Designing a minibinder for a bacterial peroxiredoxin

How can a small helical protein settle against a surface where charged side chains, greasy patches and loop backbone lie side by side? Covering nonpolar groups is usually favorable, but a polar group stripped of water needs a new partner. That is the problem posed by this site on the thioredoxin-dependent peroxiredoxin of Sandaracinus amylolyticus.

The target sequence is: MLEIGQQAPAFSGRDQNGQDVRSEDLLAKGPVVLYFYPKDFTPGCTREACMFRDAFEDLQGHGATIVGVSADSGESHKRFAERYQLPFSLLSDPDRKLARDYAIVRPLGLGARRVTFVIGRDGKIRGVFHHEISMSRHVTDVKDLLTRMQGDTSATAAR

The starting 80-residue binder is: PPPFPDMSPEEKRDYLRDMLNMMREREPEFSPEKRAVFREMEELLREFEELIREGEVDPDIVMEFLQLFFEFLRVFLALQ

The two are predicted to dock like this:
């Protein structure tokens, strides 16, 4: 897996609604939460996506954009997002190129790890959260990190 | 051999932990490929142990964990 402090690989594509997604454009607005999940409609992936959905406005309050990535087609992503009311972009990675760029592919053809990255506006990785079965920790770890990134101005200590 | 059905999540955890402990006794003999898969199994079990410790055990998530764990076990056993 890529490590904190490394430059995040650039990514681009069209999301499930035909919108262009470019990492450069997103990072100009704020941090990016890029999460990799194995497959649409599975229980774990559905739970993770719904938890990010339920946290969506809070994460936006930190200036963050959420992008999900899986090997599923854009058509599958469209059905997935409509079924579960997902308000964020899903990118299709059918050949797992993006998963390899982020070094989250398992050895011996065992698929991709379930990992969430937080990328800062400077394009550097600020968080790497690997949880295969604790879906809620993907969201709570992201929230905690984003709070620390804003709180590092010592606003709490200045009181 | 898997002790299914009707085990609690805690009983499944203990059974799998004991299985990995027995397999670990042979770790000096593992090929690099077997060792890599074994480490993935150990990481999965550690997460499962934490999930149980936290007390929020969703049956669908447990089933998904078991499917992944036994996929890794199948690959481990097939390796030379």
């Amino acid at each position: 897996m890529l490590e904190i402090g490394q430059q995040a690989p650039a990514f681009s594509g069209r999301d499930q609604n035909g919108q262009d997604v470019r990492s450069e454009d997103l990072l100009a607005k704020g941090p990016v939460v890029l999460y990799f999940y194995p497959k649409d409609f599975t229980p774990g992936c559905t739970r993770e996506a719904c938890m990010f959905r339920d946290a969506f406005e809070d994460l936006q309050g930190h200036g963050a954009t959420i992008v999900g990535v899986s090997a599923d087609s854009g058509e599958s992503h469209k059905r997935f997002a409509e079924r579960y009311q997902l308000p964020f972009s899903l990118l299709s990675d059918p050949d797992r190129k993006l998963a390899r760029d982020y070094a989250i592919v398992r050895p011996l053809g065992l698929g991709a790890r379930r990992v969430t990255f937080v990328i800062g506006r400077d394009g550097k990785i600020r968080g790497v959260f690997h949880h295969e079965i604790s879906m809620s920790r993907h969201v709570t770890d992201v929230k905690d990190l984003l709070t620390r990134m804003q709180g590092d101005t010592s606003a709490t200590a200045a009181r | 051999p898997p002790p299914f059905p009707d085990m609690s999540p805690e009983e499944k955890r203990d059974y799998l932990r004991d299985m990995l402990n027995m397999m670990r006794e042979r770790e000096p003999e593992f090929s690099p490929e077997k060792r890599a898969v074994f480490r993935e199994m150990e990481e999965l079990l550690r997460e499962f142990e934490e999930l149980i410790r936290e007390g929020e055990v969703d049956p669908d998530i447990v089933m998904e964990f078991l499917q992944l764990f036994f996929e890794f076990l199948r690959v481990f056993l097939a390796l030379q």

All structures here are computed, and every outcome rests on a predicted interface, with no affinity measured. The binder meets the target mainly through its second and third helices. Each mutant adds one substitution to the running best and is compared with it.

What does E47Y do in the binder's second helix? The modelled interaction stays about the same. The glutamate lies along the target's H131, E132 and I133, hydrogen bonding to the backbone of E132 and I133. Tyrosine covers the same stretch but bonds to the target's H130 instead, apparently an even trade. The starting design remains the running best.

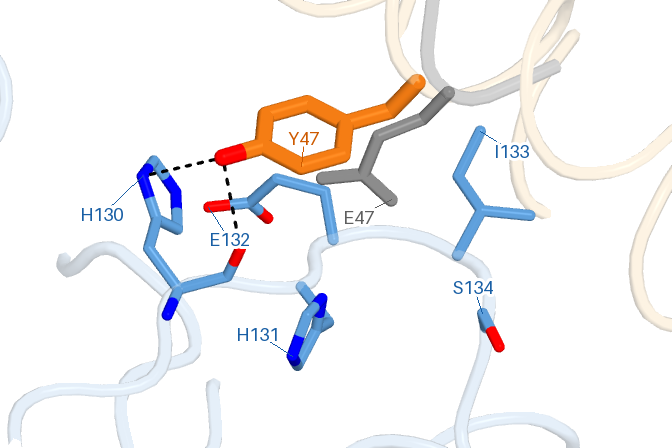
E47Y beside target residues H130 to S134, with the old side chain gray, the new one orange and the target's residues blue. In every panel, a dashed line is a polar contact in that particular model; the text counts only contacts that most of the models share.

How does F72M fare in the third helix? It is predicted to boost binding and becomes the running best. Methionine rests against the target's R106 and L110, as phenylalanine does, while the binder's L44 gains contact with target I133 and its V75 with target L108. A flexible chain in place of a rigid ring may let the helices settle more closely.

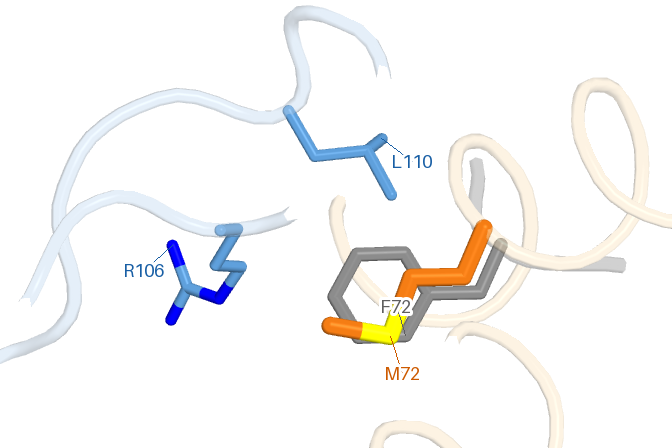
F72M with the target's R106 and L110.

What happens with E47I? The modelled interaction gets weaker, so the substitution is dropped. Isoleucine touches only the target's E132 and cannot make the glutamate's backbone hydrogen bonds. The binder's I61 gains contacts, but those that arrived with M72 disappear. A side chain that branches close to its own backbone may fit poorly against this loop.

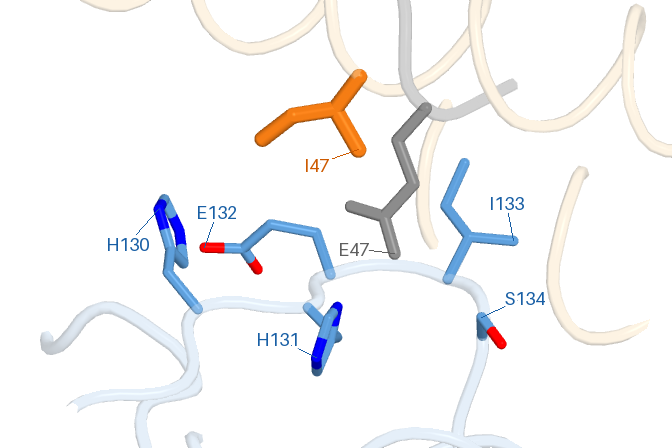
E47I with target residues H130 to S134.

Does D58E, in the loop between the two helices, alter the picture? Predicted binding hardly moves, and aspartate stays. It forms a salt bridge with the target's R47, which the longer glutamate only grazes. Either that bridge contributes little, or a new contact between binder L51 and target S134 compensates.

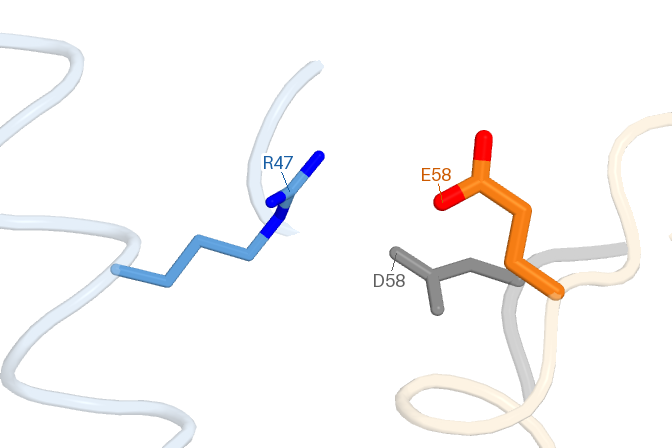
D58E near the target's R47, with the old binder laid onto the new pose.

What comes of E47A? By the model, this mutant is about as likely to bind as the running best, and it is not kept. Alanine touches only the target's I133, while the binder's E54 gains a hydrogen bond to target S134. The glutamate's backbone bonds are thus dispensable in this design, suggesting that their loss alone does not explain the isoleucine result.

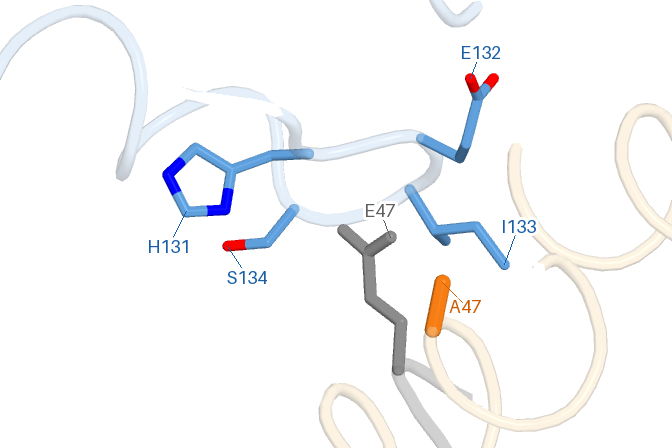
E47A with target residues H131 to S134.

And A36V, earlier in the second helix? The modelled interaction is essentially unchanged, so alanine remains. Valine makes fuller contact with the target's P107, but the binder's E40 loses its own contact with that proline. The extra bulk seems merely to shift which residue covers it.

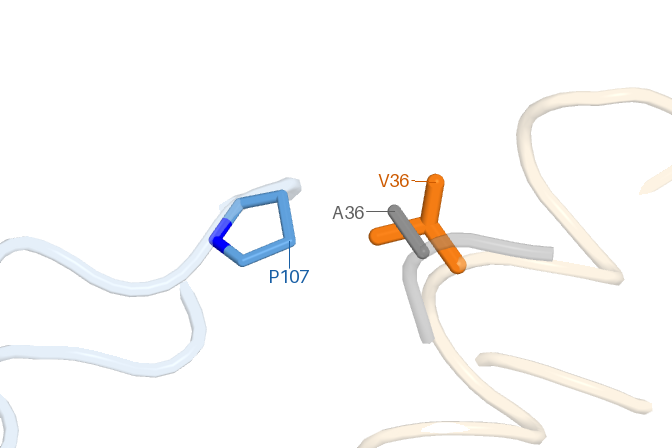
A36V with the target's P107.

What is the effect of E64L in the third helix? The modelled interaction gets stronger, and leucine joins M72 in the running best. Glutamate touches the target's P43 and hydrogen bonds to the backbone of G44, whereas leucine simply lies against G44. Elsewhere, binder E56 gains a salt bridge with target R137, and binder L51 and L68 reach target S134 and E132. Covering this spot without burying a charge may be worth more than the lost hydrogen bond.

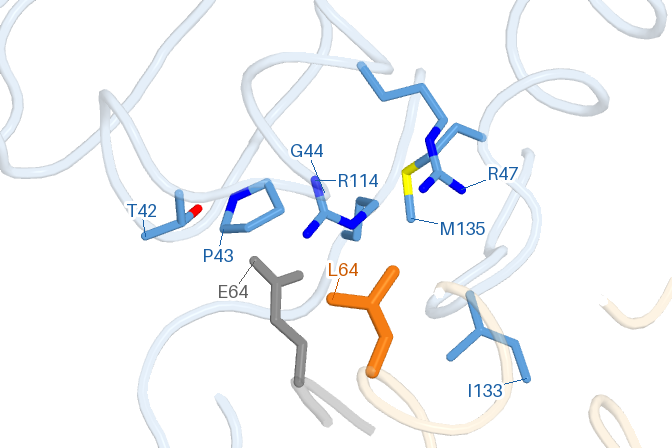
E64L with target residues including P43, G44, R47 and I133.

How does the second helix take E40Y? This substitution is predicted to diminish binding and is set aside. The glutamate forms salt bridges with the target's R106 and R113. Tyrosine hydrogen bonds to R106 and E132 and touches both arginines, but offers no negative charge. Although binder E43 picks up a bridge to R113, the binder's A36, V37 and I61 lose contacts. Both the lost charge and the added bulk probably matter.

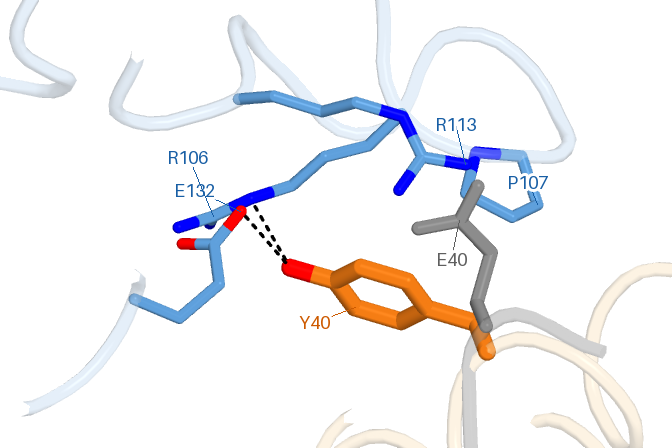
E40Y with the target's R106, P107, R113 and E132.

Where does F48E leave the design? It is far less likely to bind, by the model, and phenylalanine stays. Both side chains touch the target's I133, so the contacts alone do not explain the drop. Plausibly, a carboxylate is costly to bury against isoleucine, and removing the ring may also loosen the binder's own core.

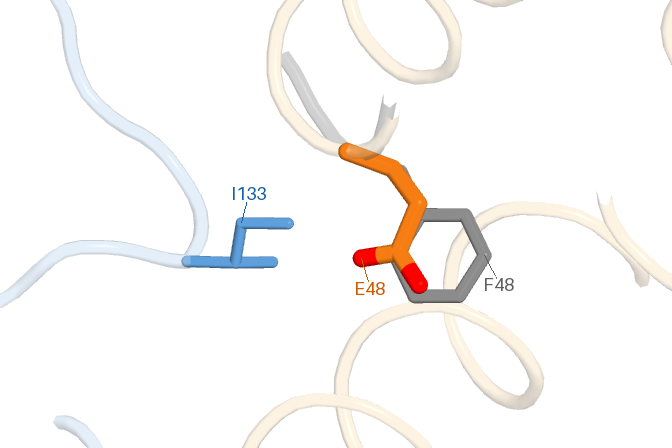
F48E with the target's I133.

What about L64H? The modelled interaction gets weaker, and leucine is retained. Histidine leaves the target's G44, touching I133 and hydrogen bonding to the backbone of E132. As with glutamate here, a polar side chain with a backbone bond does less well than leucine, suggesting that nonpolar cover suits this spot.

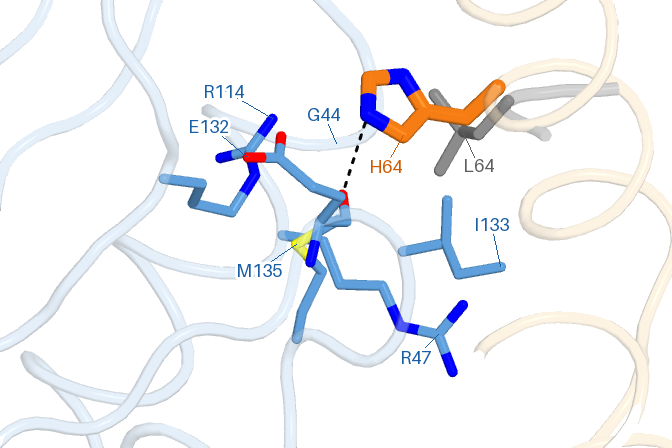
L64H with target residues including G44, E132 and I133.

How does E47I behave now that L64 is present? It is predicted to diminish binding sharply and is again dropped. In this running best, the glutamate hydrogen bonds to the target's backbone at E132, I133 and also S134. With isoleucine the model finds no reliable placement for the binder, so its contacts cannot be read. The design may now depend more heavily on the glutamate.

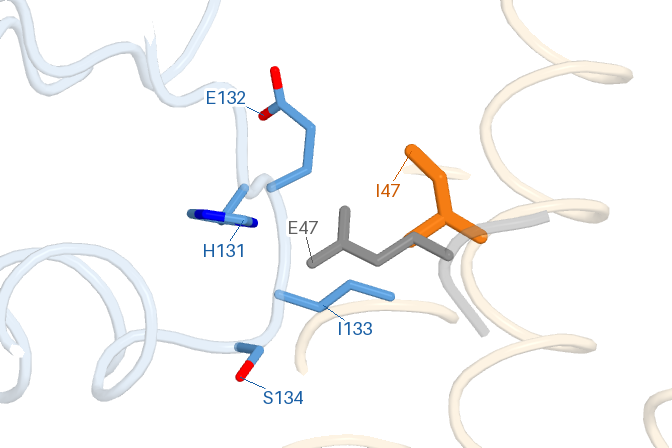
E47I with target residues H131 to S134.

What follows from E47D? The modelled interaction gets much weaker, so glutamate stays. Aspartate has the same charge but is one carbon shorter, and it bonds only to the backbone of the target's E132. The binder also loses its E56 salt bridge and the contacts of L64 and L68 with target G44 and E132. Charge alone is evidently insufficient, and reach probably matters.

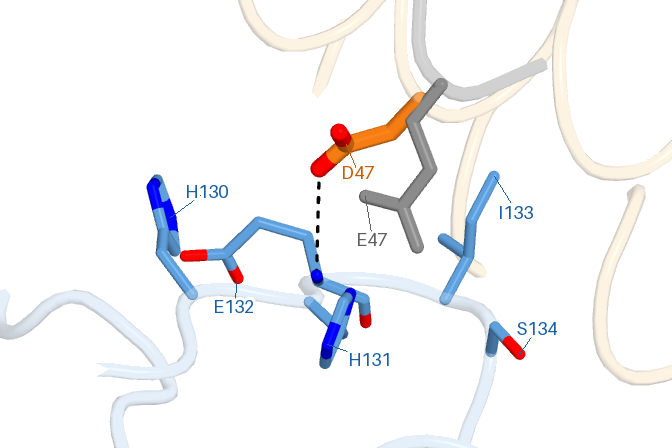
E47D with target residues H130 to S134.

What does L51P do in the second helix? The mutant is much less likely to bind, by the model, and is discarded. Leucine sits against the target's I133 and S134, while proline only brushes I133. The binder's E56 salt bridge and L64 contact vanish too. Proline lacks the backbone hydrogen that a helix needs, so distortion probably compounds the lost packing.

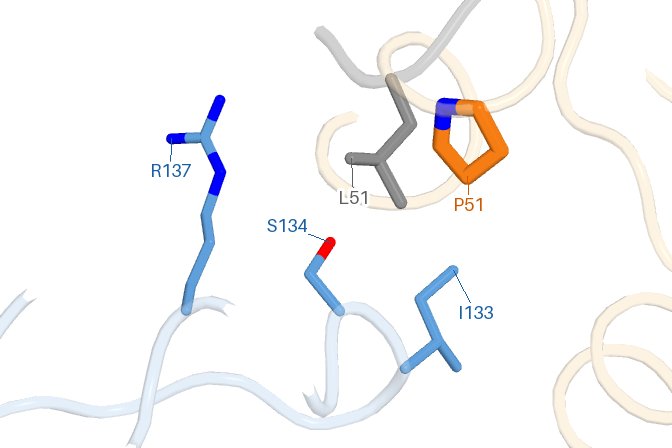
L51P with the target's I133, S134 and R137.

How does E43F turn out in the same helix? It is predicted to boost binding and is carried into the running best. Glutamate scarcely reaches the target's H130, whereas phenylalanine lies against both H130 and E132. The ring likely supplies useful contact surface while removing a negative charge near the acidic E132.

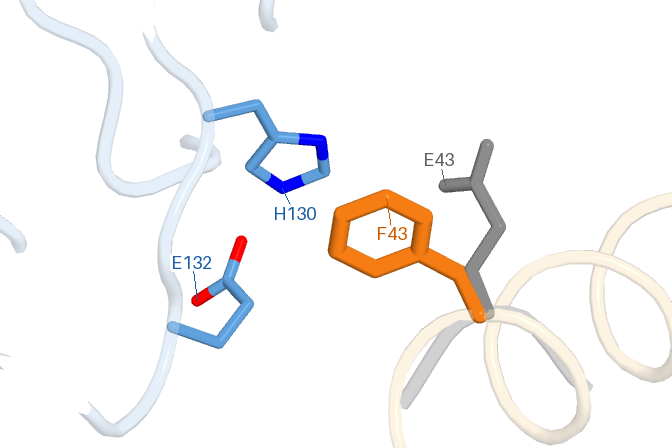
E43F with the target's H130 and E132.

Does R35K make a difference? The modelled interaction holds level, and arginine is kept. Neither side chain makes lasting contact with the target, and both are positively charged, so the interface has little reason to respond.

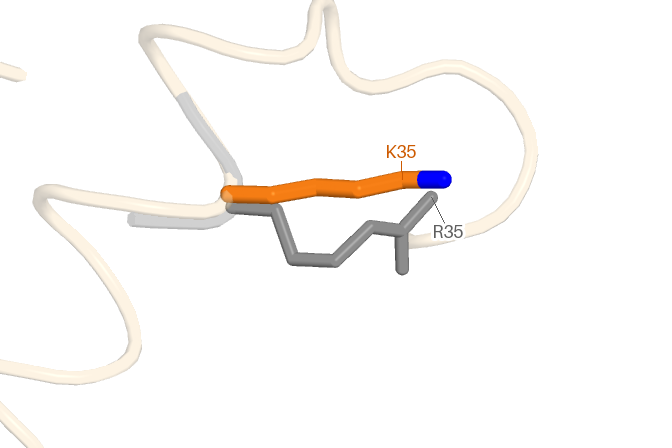
R35K, with no target residue close enough to be drawn.

What results from D60L in the third helix? The modelled interaction gets stronger, making this the running best. Aspartate forms a salt bridge with the target's R47. Leucine gives that up and nestles against R47 and P43, and the binder's M63 also reaches P43. The proline ring and the arginine's carbon chain seem to reward nonpolar cover, while binder D58 still pairs with the arginine's charge.

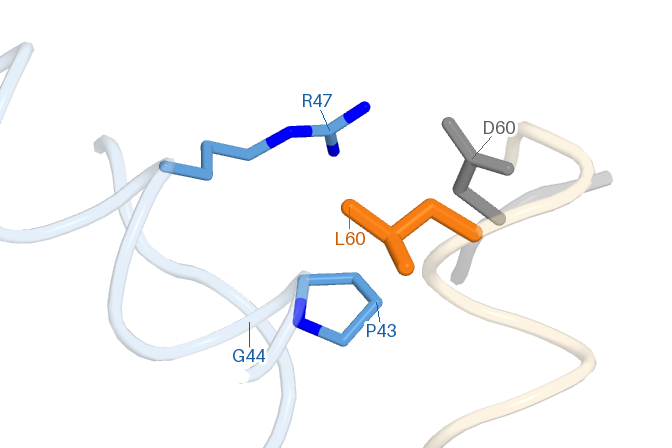
D60L with the target's P43, G44 and R47.

The best design overall carries E43F, D60L, L64 from the E64L substitution, and F72M. By the model it is far more likely to bind than the starting design, and its interface is confidently predicted.

Its sequence is: PPPFPDMSPEEKRDYLRDMLNMMREREPEFSPEKRAVFREMEFLLREFEELIREGEVDPLIVMLFLQLFFEMLRVFLALQ

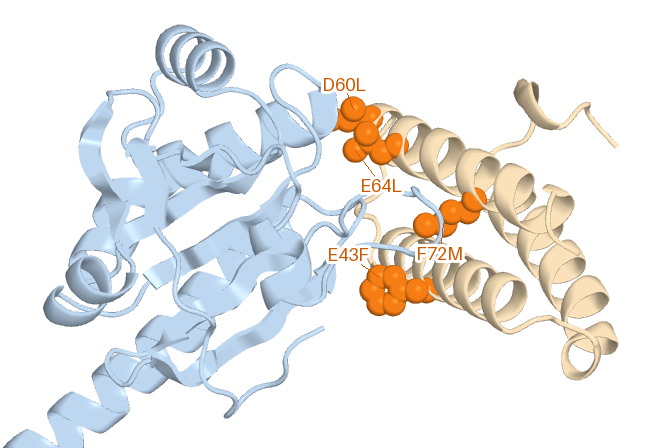
The final complex, with the target pale blue, the binder pale orange and the side chains that differ from the start as orange spheres.

So what does this target want from a binder? The predictions favor nonpolar cover, with acidic side chains at selected points. Leucines at binder positions 60 and 64 suit the target's P43, G44 and R47. A phenylalanine at 43 covers target H130 and E132, and methionine is preferred to phenylalanine at 72, against target R106 and L110. The binder's F48 and L51 are best kept around target I133, a residue also touched by binder I61 and F65.

Among charged residues, the predictions favor binder E40 facing target R106 and R113, and binder E47 reaching the target's backbone from E132 to S134. Alanine and tyrosine are tolerated at 47 in earlier designs but are untested alongside L64. The binder's E50 and E56 pair with target R137, though their contribution is not isolated. Conservative changes at binder positions 35, 36 and 58 make little difference. The predictions disfavor isoleucine or aspartate at 47, tyrosine at 40, glutamate at 48, proline at 51, and the polar glutamate or histidine at 64.